User: The target is the viral Endonuclease V: MTRVNTIDPTLLLDQHLTREYQEITRVSTLARPYTAKDRVPKAYTLGTGHVIFFYDKGEFLRKRCELLYAECIRRGFNVEYKEYRAHPNGMNKDWQPSMSDHLVNLQRLQEKLDMKPDWYRYLREDLNDPHHYENLPLLVRL
The starting nanobody, numbered sequentially, is: QVQLVESGGGLVQPGRSLRLSCAASGYSLSPLHIAWYRQAPGKQRELVASINAAGRPYYADSVKGRFTISRDNGKNTVYLQMNSLKPEDTAVYYCNVIGVNYWGQGTQVTVSS

Computed backbone of the complex, before any changes:
Amino acid sequence: MTRVNTIDPTLLLDQHLTREYQEITRVSTLARPYTAKDRVPKAYTLGTGHVIFFYDKGEFLRKRCELLYAECIRRGFNVEYKEYRAHPNGMNKDWQPSMSDHLVNLQRLQEKLDMKPDWYRYLREDLNDPHHYENLPLLVRL
Amino acid sequence: QVQLVESGGGLVQPGRSLRLSCAASGYSLSPLHIAWYRQAPGKQRELVASINAAGRPYYADSVKGRFTISRDNGKNTVYLQMNSLKPEDTAVYYCNVIGVNYWGQGTQVTVSS
């Protein structure tokens, strides 16, 4: 399932970063039959309506896709550049996530880490090495 | 309402001290990693100090030994004690949860003789 995060891509664990980058351009494809007359959900959620919420937010997604790509390259991941195609019919608003939207994402990221604490990596290194702890992304050390 | 609000800035002479406060309402800071950033005119916003949920601090090299970050979970507040202030410390100071692109108004700190 496609999930668009609000957290700075430089602080995402490797698996979250690469999955979001892989999936984010699907929103542009899914939005193509949508028109400006169609309603999108008013609220950002991680559940039902998550993808549809973004159908009129092409500019937000374009900027985020660029940031996700840049961070994947910085970490040395072998990913192809994907230009985020504009949504049709002028459905390319920007969006400023609220603090509540960010907190939902932080909570979910912590839940996933708690479920599989030994599986997640940052810069291909596991999270349990004391020599790496001070250099790990601050989100991971909640 | 969910907010994170900076206060405590002001105009001070070099060598003086200020204490900034970062107070949250509507949610708890205790499980979160909180940071102070600053932005001088014409410059990028930069990380100054951070403090994780366990109370472990981080400091940028430019402020080590002069600034102290602390948290009081009972008051849902993070503090930045700024000692030995220099003109180079002049900036708008922002607090935020690490990884979040949602910014308040900040608090102005001006260090001038």

Reply: All structures and binding effects here are a model's predictions, presumably reasonable but not measured.

User: What does Y27F+I98F do?

Reply: Predicted affinity decreases. In the binder's CDR1, F27 keeps the tyrosine's contacts with target M99 and L103. In CDR3, F98 still reaches target L11 but trades L138 for P137. The pose shifts, and binder R56 gains a salt bridge to target E134. The larger ring at 98 may displace the binder, though neither change is tested alone.

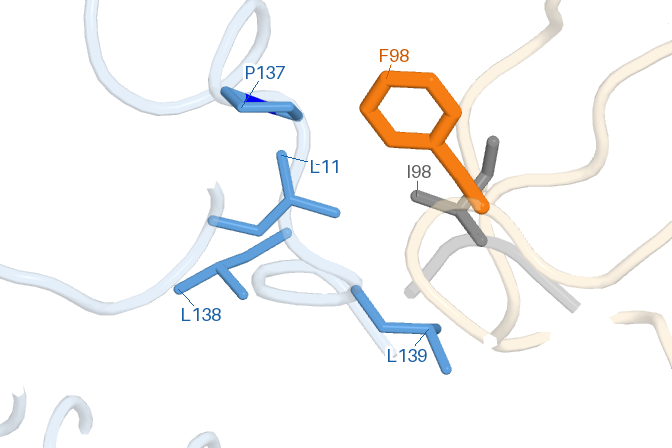
I98F near target L11, P137 and L138, with the old side chain gray, the new one orange and target residues blue. Dashes in these pictures mark polar contacts in a single prediction; the text counts only contacts that most of the models share.

User: How about N52D+N101F?

Reply: This is expected to be a much weaker binder, with no reliable pose. In the starting design, CDR2's N52 grazes target Y133 and R141, and CDR3's N101 has a backbone hydrogen bond with target Q96. These contacts don't explain so large a loss.

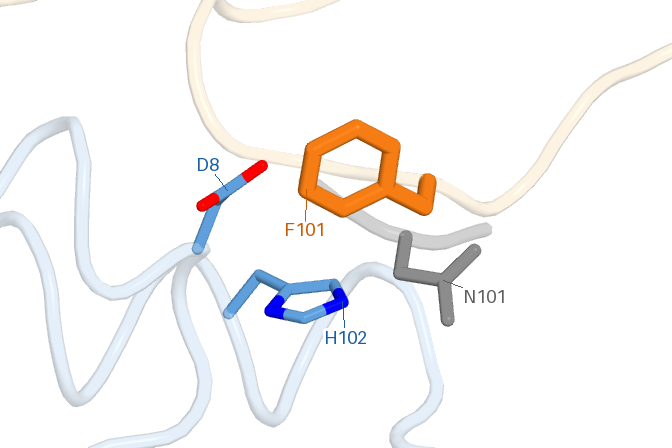
N101F near target D8 and H102.

User: And Y27K+I98P?

Reply: The pair is predicted to be strongly deleterious, and the binder's placement becomes uncertain. Binder Y27 and I98 normally cover the target's hydrophobic M99, L103, L11 and L138. Lysine brings charge to that surface, while proline may distort CDR3.

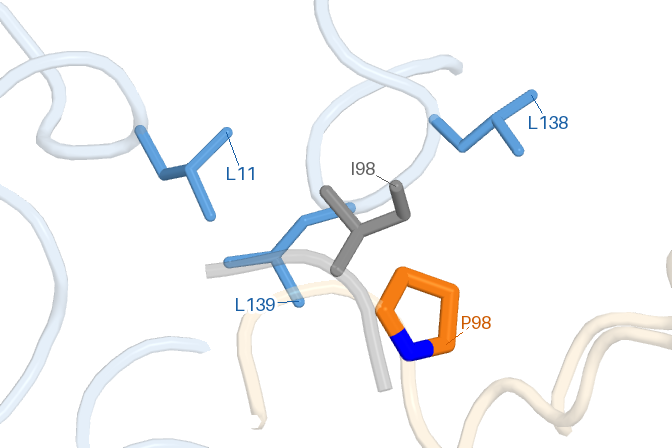
I98P near target L11, L138 and L139.

User: What happens with H33F+V97Y?

Reply: Predicted affinity falls sharply, leaving no dependable pose. Phenylalanine cannot make the hydrogen bond from CDR1's H33 to the backbone of target L138. CDR3's V97 only brushes target M99 and L106, but tyrosine may be too bulky there.

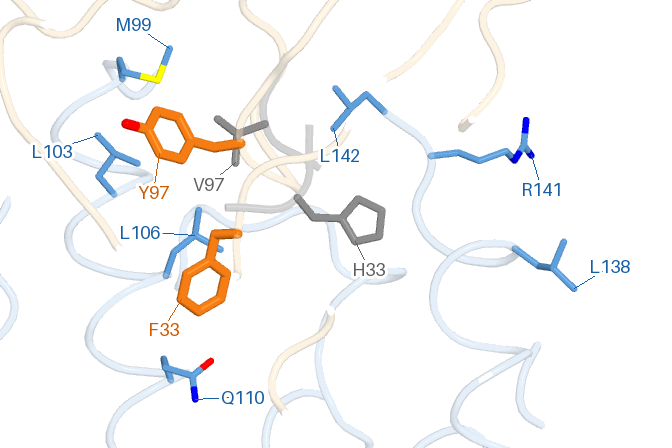
H33F+V97Y near target M99, L103, L106 and L138.

User: What about N101T+Y102W?

Reply: It is predicted to bind worse, without a clear pose. Binder N101's bond to target Q96 involves backbone, so it need not depend on asparagine. CDR3's Y102 rests against target M99, where tryptophan might fit less well.

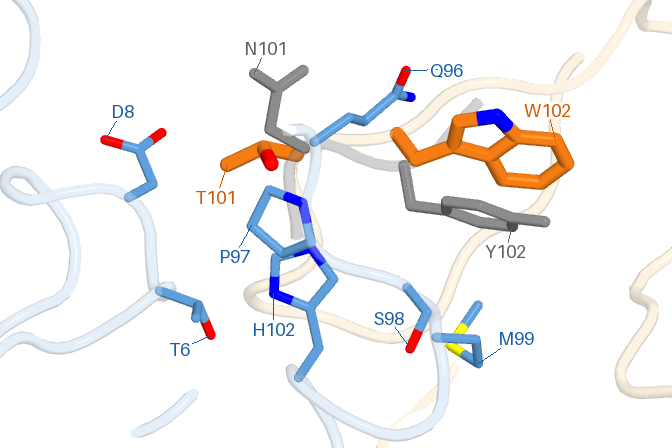
N101T+Y102W near target Q96, M99 and H102.

User: How does S50K+N96D fare?

Reply: Much weaker binding is expected, and the model cannot settle on a pose. CDR2's S50 and CDR3's N96 lie at the fringes of target L138 and M99, respectively. Putting charges beside these nonpolar residues could be costly.

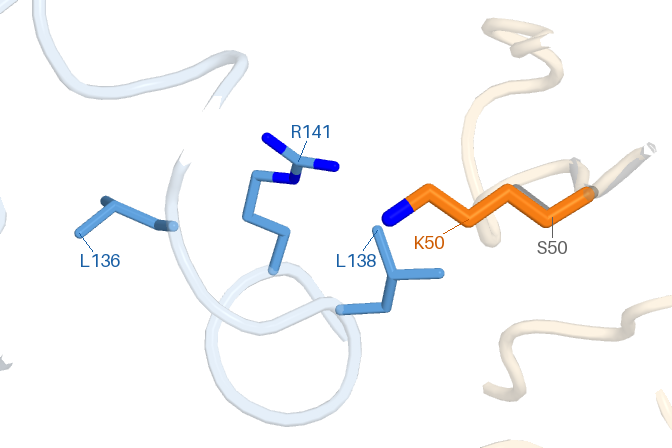
S50K, overlaid on the earlier pose, near target L136, L138 and R141.

User: Next is Y27A+P31L+Y102R.

Reply: Predicted affinity drops steeply, with no trustworthy pose. The binder loses both tyrosines that lie against target M99, a plausible cause. CDR1's P31 has only a glancing contact with target L142.

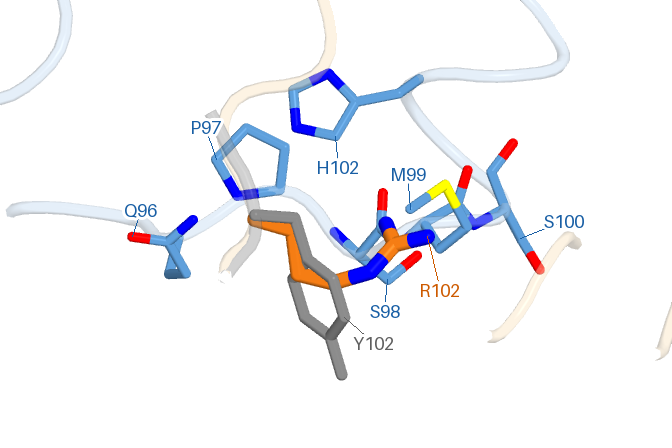
Y102R, overlaid on the earlier pose, near target Q96, M99 and H102.

User: And G99V+N101T+Y102Q?

Reply: This step is predicted to be highly deleterious and gives no firm pose. CDR3's G99 shares a backbone-to-backbone hydrogen bond with target D8, and the loop may need glycine's flexibility. The binder's aromatic contact with target M99 from position 102 also goes.

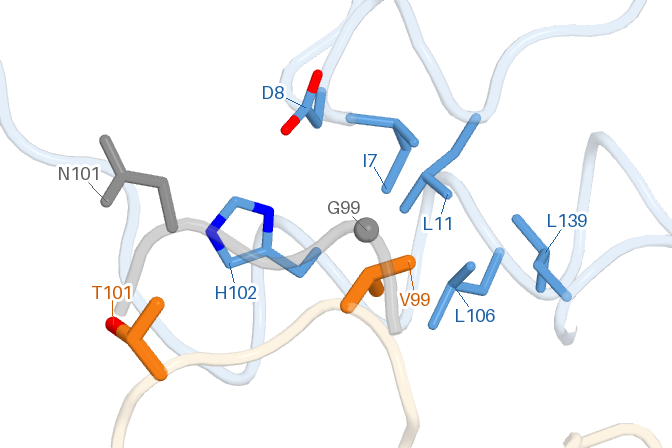
G99V+N101T near target I7, D8 and H102.

User: What does A54R+V100A do?

Reply: It is expected to be a much stronger binder and becomes the best design so far. CDR2's A54 has no consistent contact, whereas R54 hydrogen-bonds to target Q110, forms a salt bridge with D114 and leans on L142. In CDR3, V100 lies against target M99 and H102, while A100 merely skims H102 and L106.

The binder's backbone bonds with target D8 and Q96 disappear, but binder V2, L32 and H33 gain contacts with target L103, L106 and Q110, respectively. Arginine's reach and charge plausibly help, and the smaller alanine may let the binder resettle.

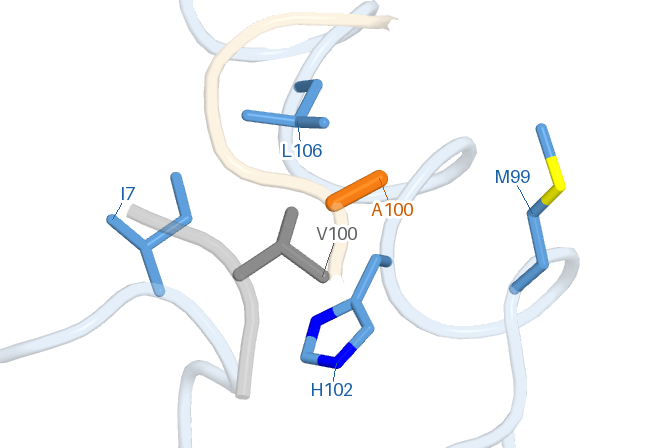
V100A near target M99, H102 and L106.

User: From that design, what about R54W+V97K?

Reply: Binding is predicted to be far worse, and the pose is unresolved. Tryptophan cannot keep the binder's salt bridge to target D114. Binder V97 now sits against target L103, an unfavorable neighbor for a charged lysine.

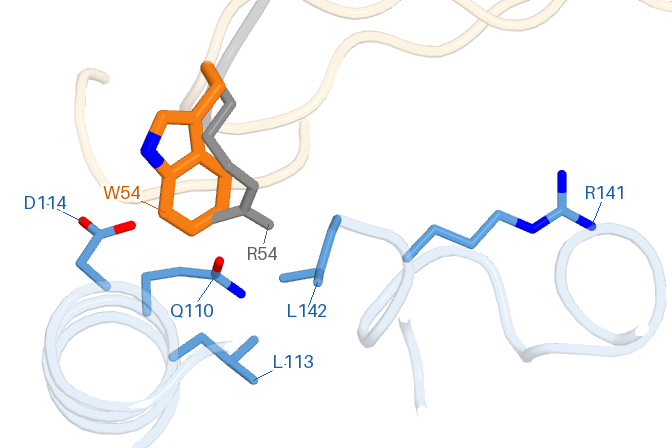
R54W, overlaid on the earlier pose, near target Q110, D114 and L142.

User: How about I98L+G99N+Y102A?

Reply: Predicted affinity decreases greatly, with no reliable placement. Leucine reshapes binder I98's contact with target L138 and L139, and alanine removes the ring beside target M99. Binder G99 only grazes target H102 and L106, so any role is more likely in loop shape.

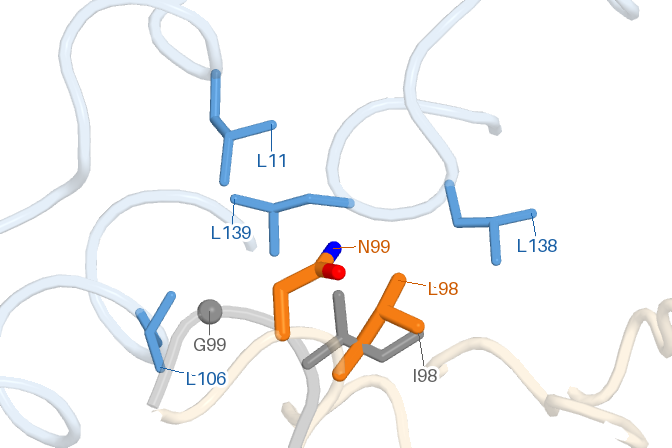
I98L+G99N, overlaid on the earlier pose, near target L106, L138 and L139.

User: And R56Q+G99L+Y102H?

Reply: These changes are predicted to be strongly deleterious, leaving the pose in doubt. CDR2's R56 lies along target Y133 and hydrogen-bonds to it, which the shorter glutamine may not manage. Binder G99 and Y102 are also replaced again, so the cause is unclear.

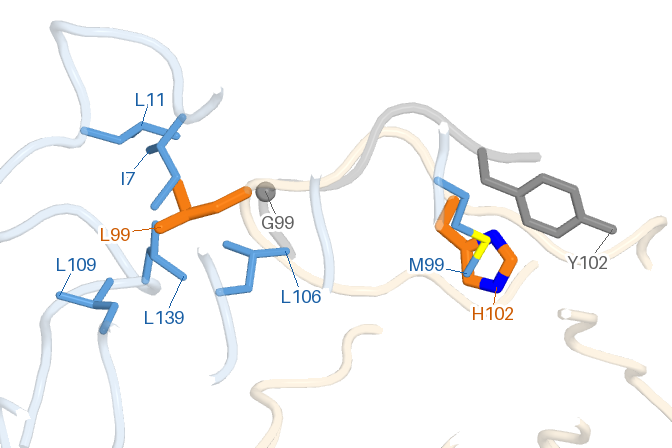
G99L+Y102H, overlaid on the earlier pose, near target M99, L106 and L139.

User: What happens with R56K+Y102V?

Reply: A far weaker binder is expected, again without a dependable pose. Lysine keeps the charge but lacks arginine's flat guanidinium group for meeting target Y133. Valine stays hydrophobic but may fall short of target M99.

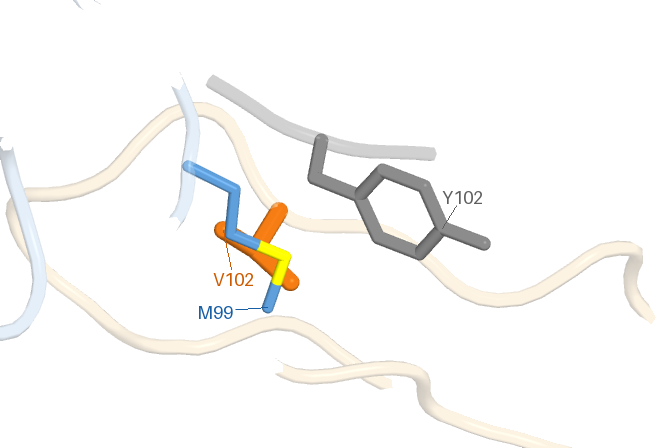
Y102V, overlaid on the earlier pose, near target M99.

User: What about Y27I+P31E?

Reply: It is predicted to bind much worse, and no clear pose emerges. Isoleucine may cover target M99 and L103 less well than a ring. Glutamate adds charge where binder P31 now rests on target Q107.

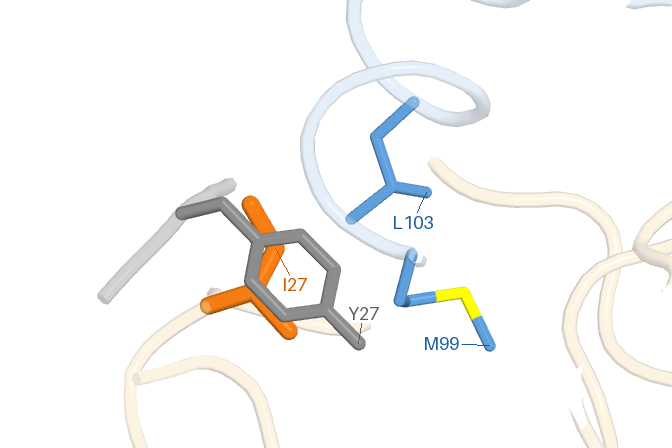
Y27I near target M99 and L103.

User: How does P31G+R54Y fare?

Reply: Predicted affinity increases, making this the best design so far. Binder Y54 gives up the salt bridge but hydrogen-bonds to target Q110 and D114 and lies against D114 and L142, so a positive charge appears dispensable. Binder G31 leaves target Q107 and just brushes Q110, perhaps relaxing CDR1. The gain comes despite binder L32 losing target L103 and binder H33 losing its bond to target L138's backbone.

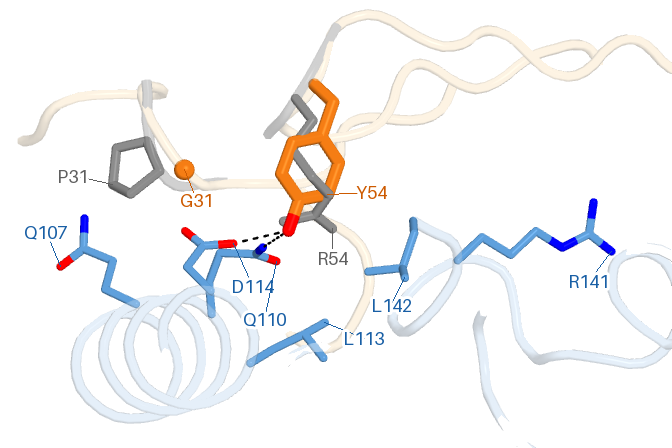
P31G+R54Y near target Q107, Q110, D114 and L142.

User: Building on that, what does Y54V+V97W do?

Reply: The pair is predicted to be severely deleterious, with no settled pose. Valine cannot reproduce binder Y54's hydrogen bonds to target Q110 and D114, and tryptophan may crowd target L103, which binder V97 touches.

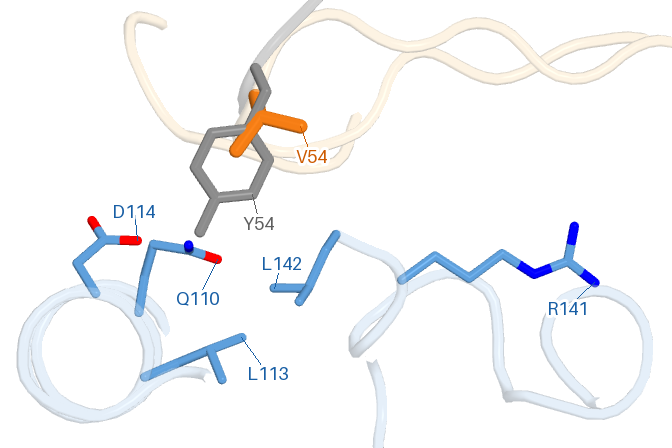
Y54V, overlaid on the earlier pose, near target Q110, D114 and L142.

User: And H33V+Y54R+Y58D?

Reply: This is expected to be a stronger binder and is carried forward. Binder V33 gives up histidine's hydrogen bonds to target Q110 and the L139 backbone, but nestles against both L138 and L139. Binder R54 keeps only the contact with target L142, without regaining its salt bridge. In CDR2, Y58 touches target L138, whereas D58 contacts and hydrogen-bonds to Y133 and forms a salt bridge with R141.

Binder S30, L32 and S50 also gain contacts with target Q107, L103 and L138, respectively, while binder N52 loses a bond to target L142's backbone. Better hydrophobic fit and the new charge pair may both contribute.

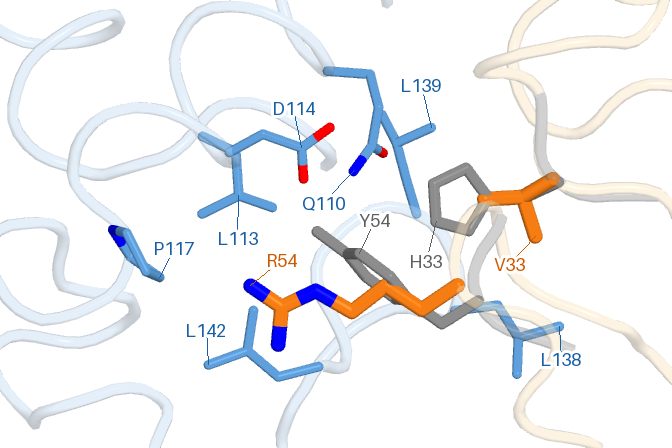
H33V+Y54R near target Q110, L138, L139 and L142.

User: Which design is best overall?

Reply: The one carrying P31G+H33V+A54R+Y58D+V100A, which has a confidently modelled interface and is predicted to bind far better than the start.

Its sequence is: QVQLVESGGGLVQPGRSLRLSCAASGYSLSGLVIAWYRQAPGKQRELVASINARGRPDYADSVKGRFTISRDNGKNTVYLQMNSLKPEDTAVYYCNVIGANYWGQGTQVTVSS

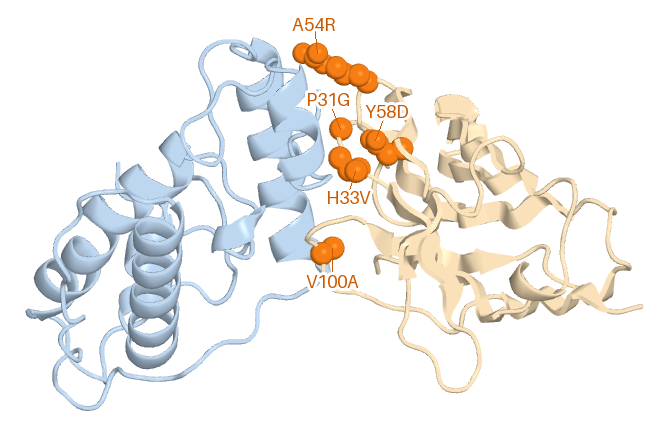
The final complex, with the target pale blue, the binder pale orange and side chains that differ from the start as orange spheres.

User: What does this target want from a binder?

Reply: The predictions favor hydrophobic cover on two patches. The target's helical M99, L103 and L106 are met by binder V2, Y27, L32, V97 and Y102, with aromatic rings preferred at 27 and 102. The target's loop residues L138 and L139 suit aliphatic side chains at binder 33 and 98.

Polar contacts surround these patches. Binder S28 and S30 form backbone hydrogen bonds with target Q107, binder R56 and D58 engage target Y133, and D58 pairs with target R141. Binder 54 appears to suit arginine or tyrosine, both long, polar and able to reach target L142. Small residues at binder 31 and 100 accompany predicted gains.

The predictions argue against charge beside the hydrophobic patches, bulky or charged residues at binder 97, and replacing binder G99 or Y102. Every step combines changes, so these preferences remain inferences.